Antibody variants against a bacterial peroxiredoxin

The target was a bacterial thioredoxin-dependent peroxiredoxin: MALKEGDKAPDFTLPGDDGKPLSLKKLRGKKIVLYFYPKDDTPGCTKEACGFRDSYAALKRKKVEVIGVSKDSVERHARFKEKYDLPFPLVSDEGGEAIQAYGVWKKKSLYGRSFMGIERSTFLIDEKGVLRGIWRKVKVGGHVEEVEAAIKAL

The starting antibody Fv, with its heavy chain (HC) and light chain (LC) each numbered sequentially, was: VH: QVQLVQSGAEVKKPGSSVKVSCKASGGTFDDNKINWVRQAPGQGLEWMGGIGPFFDITNYAQKFQGRVTITADKSTSTAYMELSSLRSEDTAVYYCARGADRKVGVGVSRDVWGQGTTVTVSS VL: QSVLTQPPSASGTPGQRVTISCSGSSSNIESRNVNWYQQLPGTAPKLLIYDNNQRPSGVPDRFSGSKSGTSASLAISGLQSEDEADYYCAAYDNDLLSRVFGGGIKLTVL

All structures and changes in binding described here were predicted by computer, and none was measured.

The first design combined HC V106Y in CDR-H3 with LC D95S in CDR-L3. Benchmarked against the starting antibody, it ranked higher for predicted binding. HC position 106 made no lasting contact as valine or tyrosine, and the serine gave up a salt bridge to target K60. Elsewhere, HC R102 settled against target R79 despite their shared charge, and HC D31 lost a backbone hydrogen bond to target K83. These contacts did not explain the gain, and neither mutation could be credited alone. Both were kept in the parent, the best design so far and the base for further mutations.

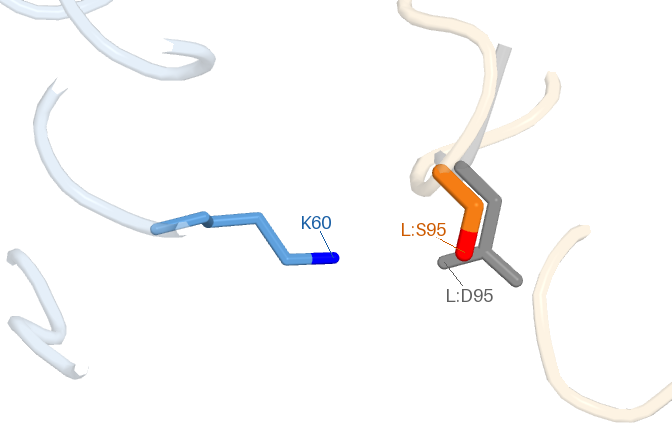
LC D95S near target K60, with the old side chain in gray, the new one in orange and the target residue in blue. In every panel, a dashed line is a polar contact in that particular model; only those that persist from model to model count as bonds in the text.

The LC R32K mutation in CDR-L1 was predicted to compromise affinity severely. The arginine had lain against target K81 and hydrogen-bonded to the backbone of target K81 and L86. With lysine, the complex could not be modelled reliably. Lysine keeps the charge, so the site probably depended on arginine's flat guanidinium group, which can donate hydrogen bonds in several directions.

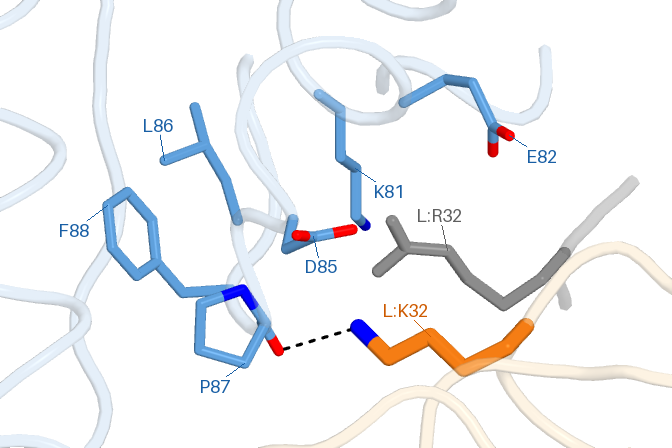
LC R32K with nearby target residues, including K81, E82 and L86.

HC T58V/LC L97F appeared highly detrimental to predicted binding. In the parent, HC T58 in CDR-H2 made a backbone hydrogen bond to target R53, while LC L97 in CDR-L3 nestled against target Y56, A57 and P87. The variant had no trustworthy placement on the target. Phenylalanine may have been too bulky for that hydrophobic patch, but either mutation could have been responsible.

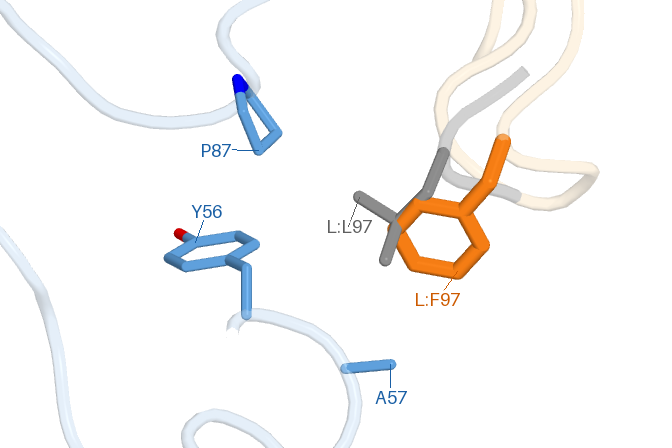
LC L97F beside target Y56, A57 and P87.

Relative to the parent, HC I57W/N59Q in CDR-H2 seemed to strongly disfavor complex formation in the prediction. HC I57 had rested on target K47 and C50, and HC N59 had leaned on target R53 while hydrogen-bonding to target D85. No dependable binding geometry emerged for the variant. Both replacements were larger, so crowding at one or both positions was a plausible cause.

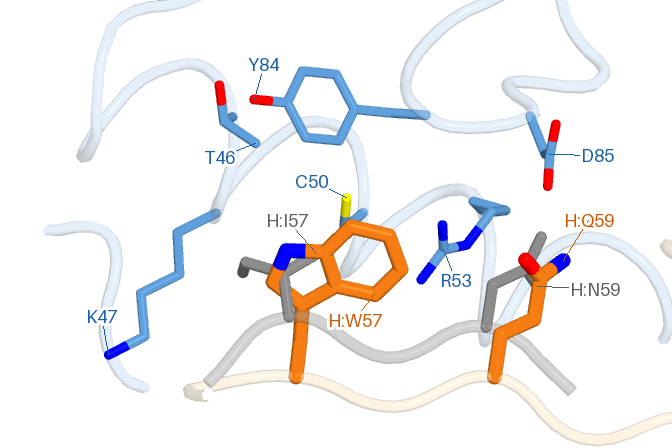
HC I57W/N59Q with target residues including K47, C50, R53 and D85.

Compared with the parent, the HC T58L variant ranked lower for predicted binding. The backbone hydrogen bond to target R53 survived, but HC P53 lost contact with target K83, and HC F54 with target T42. Replacing a small, polar, beta-branched residue with leucine may have shifted the rest of CDR-H2.

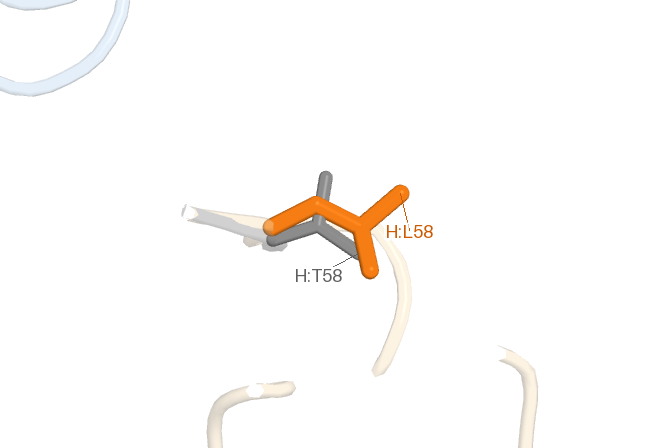
HC T58L, with no target residue close enough to be drawn.

The LC N33R mutation in CDR-L1 boosted predicted affinity for the target. Asparagine had only grazed target E82. Arginine lay against that residue, made a backbone hydrogen bond to it and formed a salt bridge with target E75. Its reach and charge apparently suited these helical glutamates well enough to outweigh the nearby positive charge of target R79 and a lost contact between HC F54 and target T42. This design became the parent.

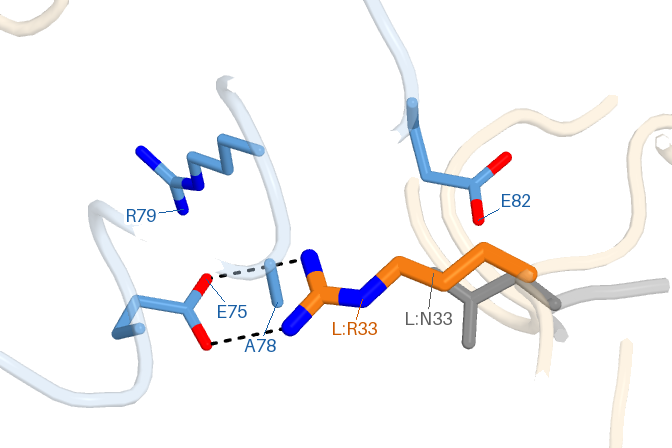
LC N33R beside target E75, A78, R79 and E82.

HC I57R appeared detrimental to computed binding. Arginine retained the isoleucine's contacts with target K47 and C50 and added target T46, but LC R33 lost its packing and backbone hydrogen bond with target E82. That loss may have mattered, as may the cost of putting a positive charge beside target K47. Isoleucine stayed.

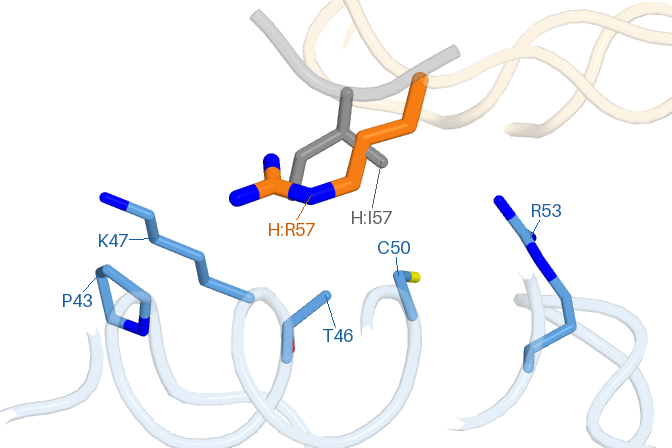
HC I57R with target residues including T46, K47 and C50.

Relative to the parent, HC P53Y in CDR-H2 seemed to leave modelled complex formation about the same. Proline had sat against target Y84, whereas tyrosine found no stable partner. Meanwhile, HC F55 picked up target T42 and T46, and HC D31 regained its backbone hydrogen bond to target K83. The gains and the loss may have cancelled out, and the mutation was not kept.

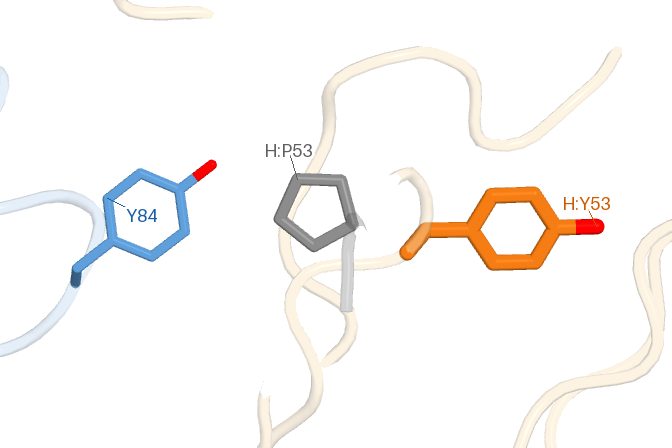
HC P53Y near target Y84.

Benchmarked against the parent, the LC Y92K variant ranked far lower for predicted binding. This CDR-L3 tyrosine had packed against D85 and P87 in a target loop, and with lysine the antibody could not be placed with any certainty. A positive charge near an aspartate might look attractive, but a flexible chain probably could not replace the broad surface of the ring.

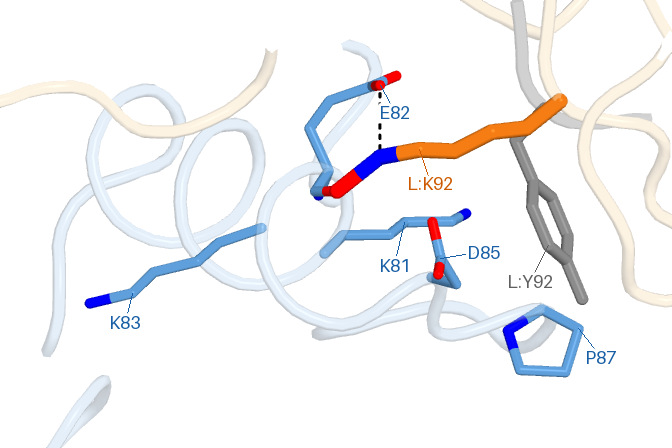
LC Y92K with target residues including D85 and P87.

The HC R102Q mutation in CDR-H3 was predicted to leave affinity essentially unchanged. Arginine had only brushed target K83, while glutamine made a backbone hydrogen bond to it. HC V104 also gained packing against target D41 and backbone hydrogen bonds to target D41 and R76. The added contacts brought no clear advantage, and the parent was retained.

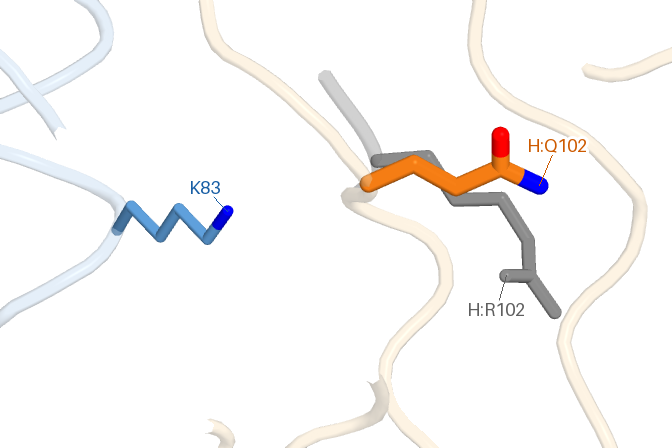
HC R102Q near target K83.

LC R32N appeared severely detrimental to predicted binding. In this parent, arginine hydrogen-bonded to the backbone of target K81 and L86, lay against target K81 and E82, and formed a salt bridge with the latter. Asparagine managed only a hydrogen bond to target K81. Neighboring LC R33 lost its hold on target E82 and bonded to the backbone of target D17, while LC D51 came near the like-charged target E82. A new contact between HC K33 and target K83 did not make up the difference. Together with the lysine result, this suggested that neither charge nor hydrogen bonding alone could stand in for arginine's shape and reach.

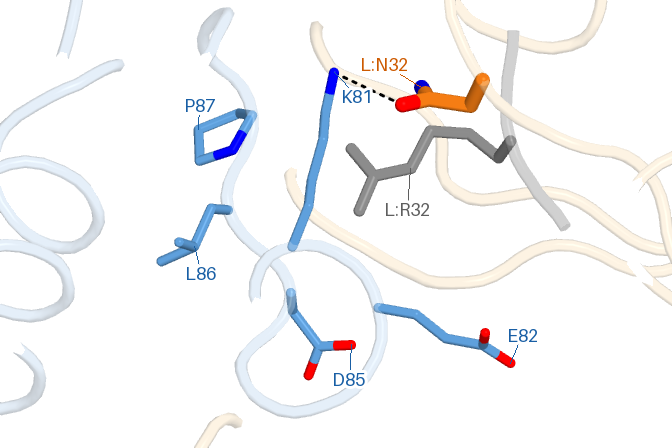
LC R32N with target residues including K81, E82 and L86.

Relative to the parent, HC G52I in CDR-H2 was predicted to favor complex formation. Glycine had scarcely reached target Y84. Isoleucine packed against it, taking over from HC P53, and HC D31 gained a salt bridge to target K83. The hydrophobic side chain likely filled space beside the aromatic ring that glycine had left empty. The mutation was carried forward into a new parent.

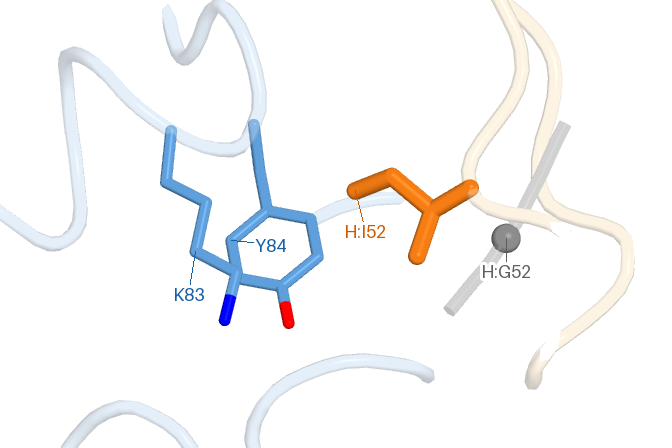
HC G52I beside target K83 and Y84.

Set against that parent, the LC Y92L/R99H variant in CDR-L3 ranked lower for computed binding. Leucine still touched target D85 but lacked the tyrosine's hydrogen bond to its backbone and the contact with target P87. Histidine touched and hydrogen-bonded to target D85, but arginine's salt bridges to target E82 and D85 were gone, as was its bond to the E82 backbone. Although LC N94 gained contact with target P87, CDR-L1 lost polar links to target K20, E75 and K81. The shorter side chains probably served this acidic patch less well, though their effects could not be separated.

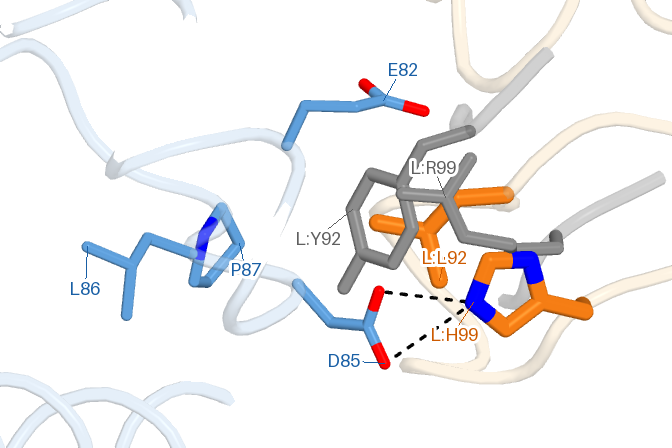
LC Y92L/R99H beside target E82, D85, L86 and P87.

The HC D31G/F55P mutations largely spared predicted affinity. Glycine in CDR-H1 removed a salt bridge to target K83, but also removed a negative charge near target D41. In CDR-H2, proline touched target T46 where phenylalanine had touched target P43. HC K33 gained a hydrogen bond to the backbone of target K83, and HC I57 reached target Y84. The trade seemed roughly even, and neither mutation was kept.

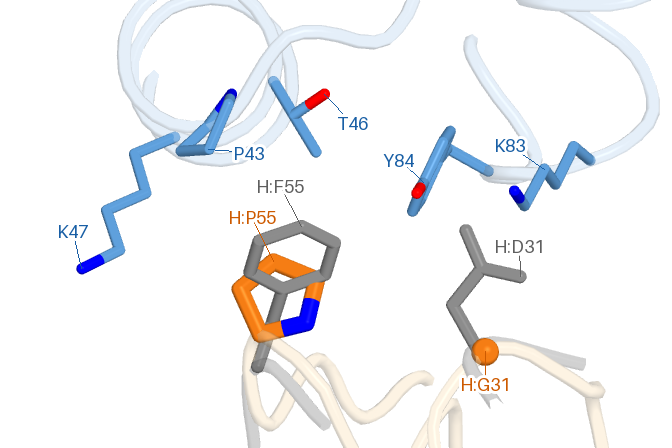
HC D31G/F55P with target residues including P43, T46 and K83.

LC N94D in CDR-L3 appeared highly detrimental to modelled binding. Asparagine had made only glancing contact with target Y56, K60, L86 and P87, and aspartate just skimmed P87. The clearer losses were elsewhere: LC R32 gave up its salt bridge to target E82 and its hydrogen bond to the backbone of target K81, and HC D31 lost its salt bridge to target K83. Since the size hardly changed, the new negative charge may have disturbed the network around LC R32.

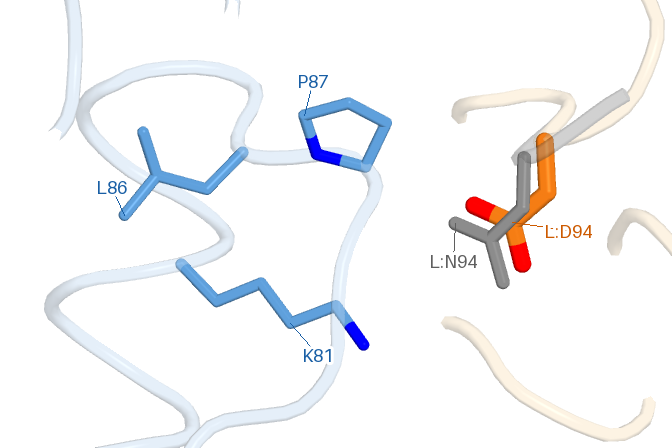
LC N94D near target K81, L86 and P87.

Relative to the parent, HC F55I/LC S95F seemed to leave predicted complex formation largely unaffected. Isoleucine exchanged the phenylalanine's contact with target P43 for target T46 and Y84. At LC position 95, serine's backbone hydrogen bond to target K60 disappeared, and the new ring made no persistent contact. Both positions looked tolerant, although opposing effects could have cancelled, and the parent stood.

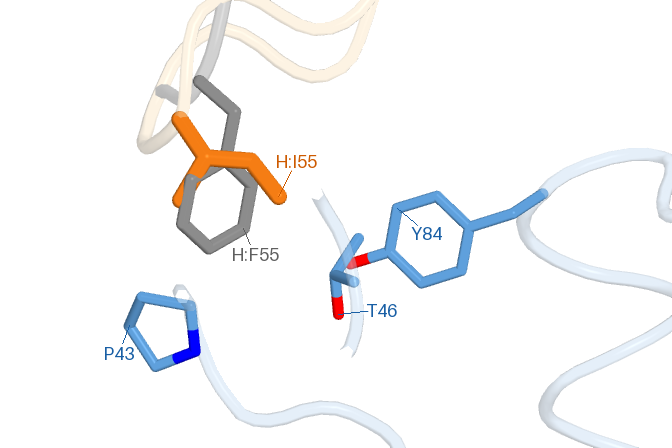
HC F55I beside target P43, T46 and Y84.

Benchmarked against the parent, the HC D101E variant ranked about equally for predicted binding. Neither aspartate nor glutamate engaged the target consistently from this CDR-H3 position, so a slightly longer side chain with the same charge presumably had little to alter. It was not kept.

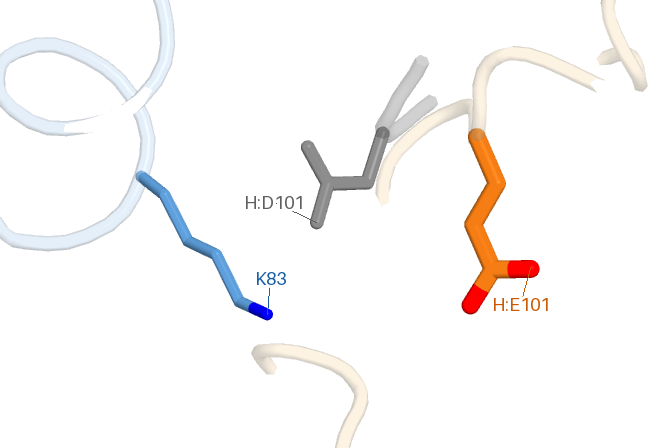
HC D101E near target K83.

The best design overall carried HC G52I/V106Y and LC N33R/D95S. It ranked far above the start for predicted binding, and its interface was modelled with confidence.

Its sequence was: VH: QVQLVQSGAEVKKPGSSVKVSCKASGGTFDDNKINWVRQAPGQGLEWMGGIIPFFDITNYAQKFQGRVTITADKSTSTAYMELSSLRSEDTAVYYCARGADRKVGYGVSRDVWGQGTTVTVSS VL: QSVLTQPPSASGTPGQRVTISCSGSSSNIESRRVNWYQQLPGTAPKLLIYDNNQRPSGVPDRFSGSKSGTSASLAISGLQSEDEADYYCAAYDNSLLSRVFGGGIKLTVL

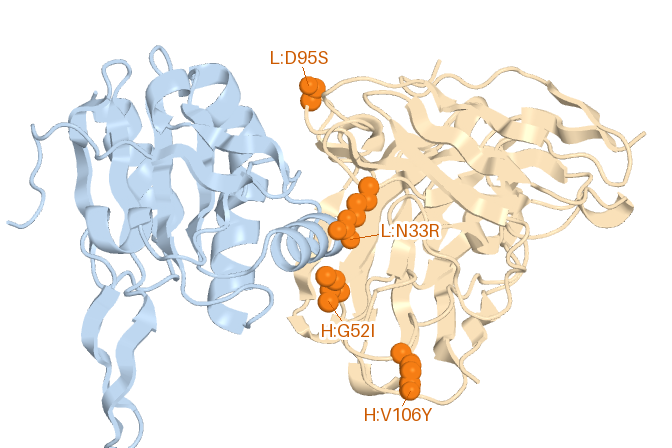
The whole final complex, with the target in pale blue, the antibody in pale orange and the side chains that differ from the start as orange spheres.

Taken together, the predictions favored a binder that gripped the helix and loop running from target E75 to P87. Arginines at LC positions 32, 33 and 99 met the acidic target residues E75, E82 and D85 and the neighboring backbone. Beside them, the preferred designs had tyrosine at LC 92 against target D85 and P87, and leucine at LC 97 against target Y56, A57 and P87. On the heavy chain, the predictions favored isoleucine at HC 52 against target Y84 and at HC 57 against target C50, with HC K33, T58 and N59 supplying polar contacts to target D85 and R53.

The predictions disfavored replacing LC R32, even with lysine, and also went against a positive charge at LC 92 or HC 57, a negative charge at LC 94 and leucine at HC 58. Larger residues at HC 59 and LC 97 and histidine at LC 99 were suspect too, though each was tried only with another mutation. HC positions 53, 101 and 102 tolerated the substitutions tried, as did HC 31, HC 55 and LC 95 in paired changes, so these looked like the places with the most freedom.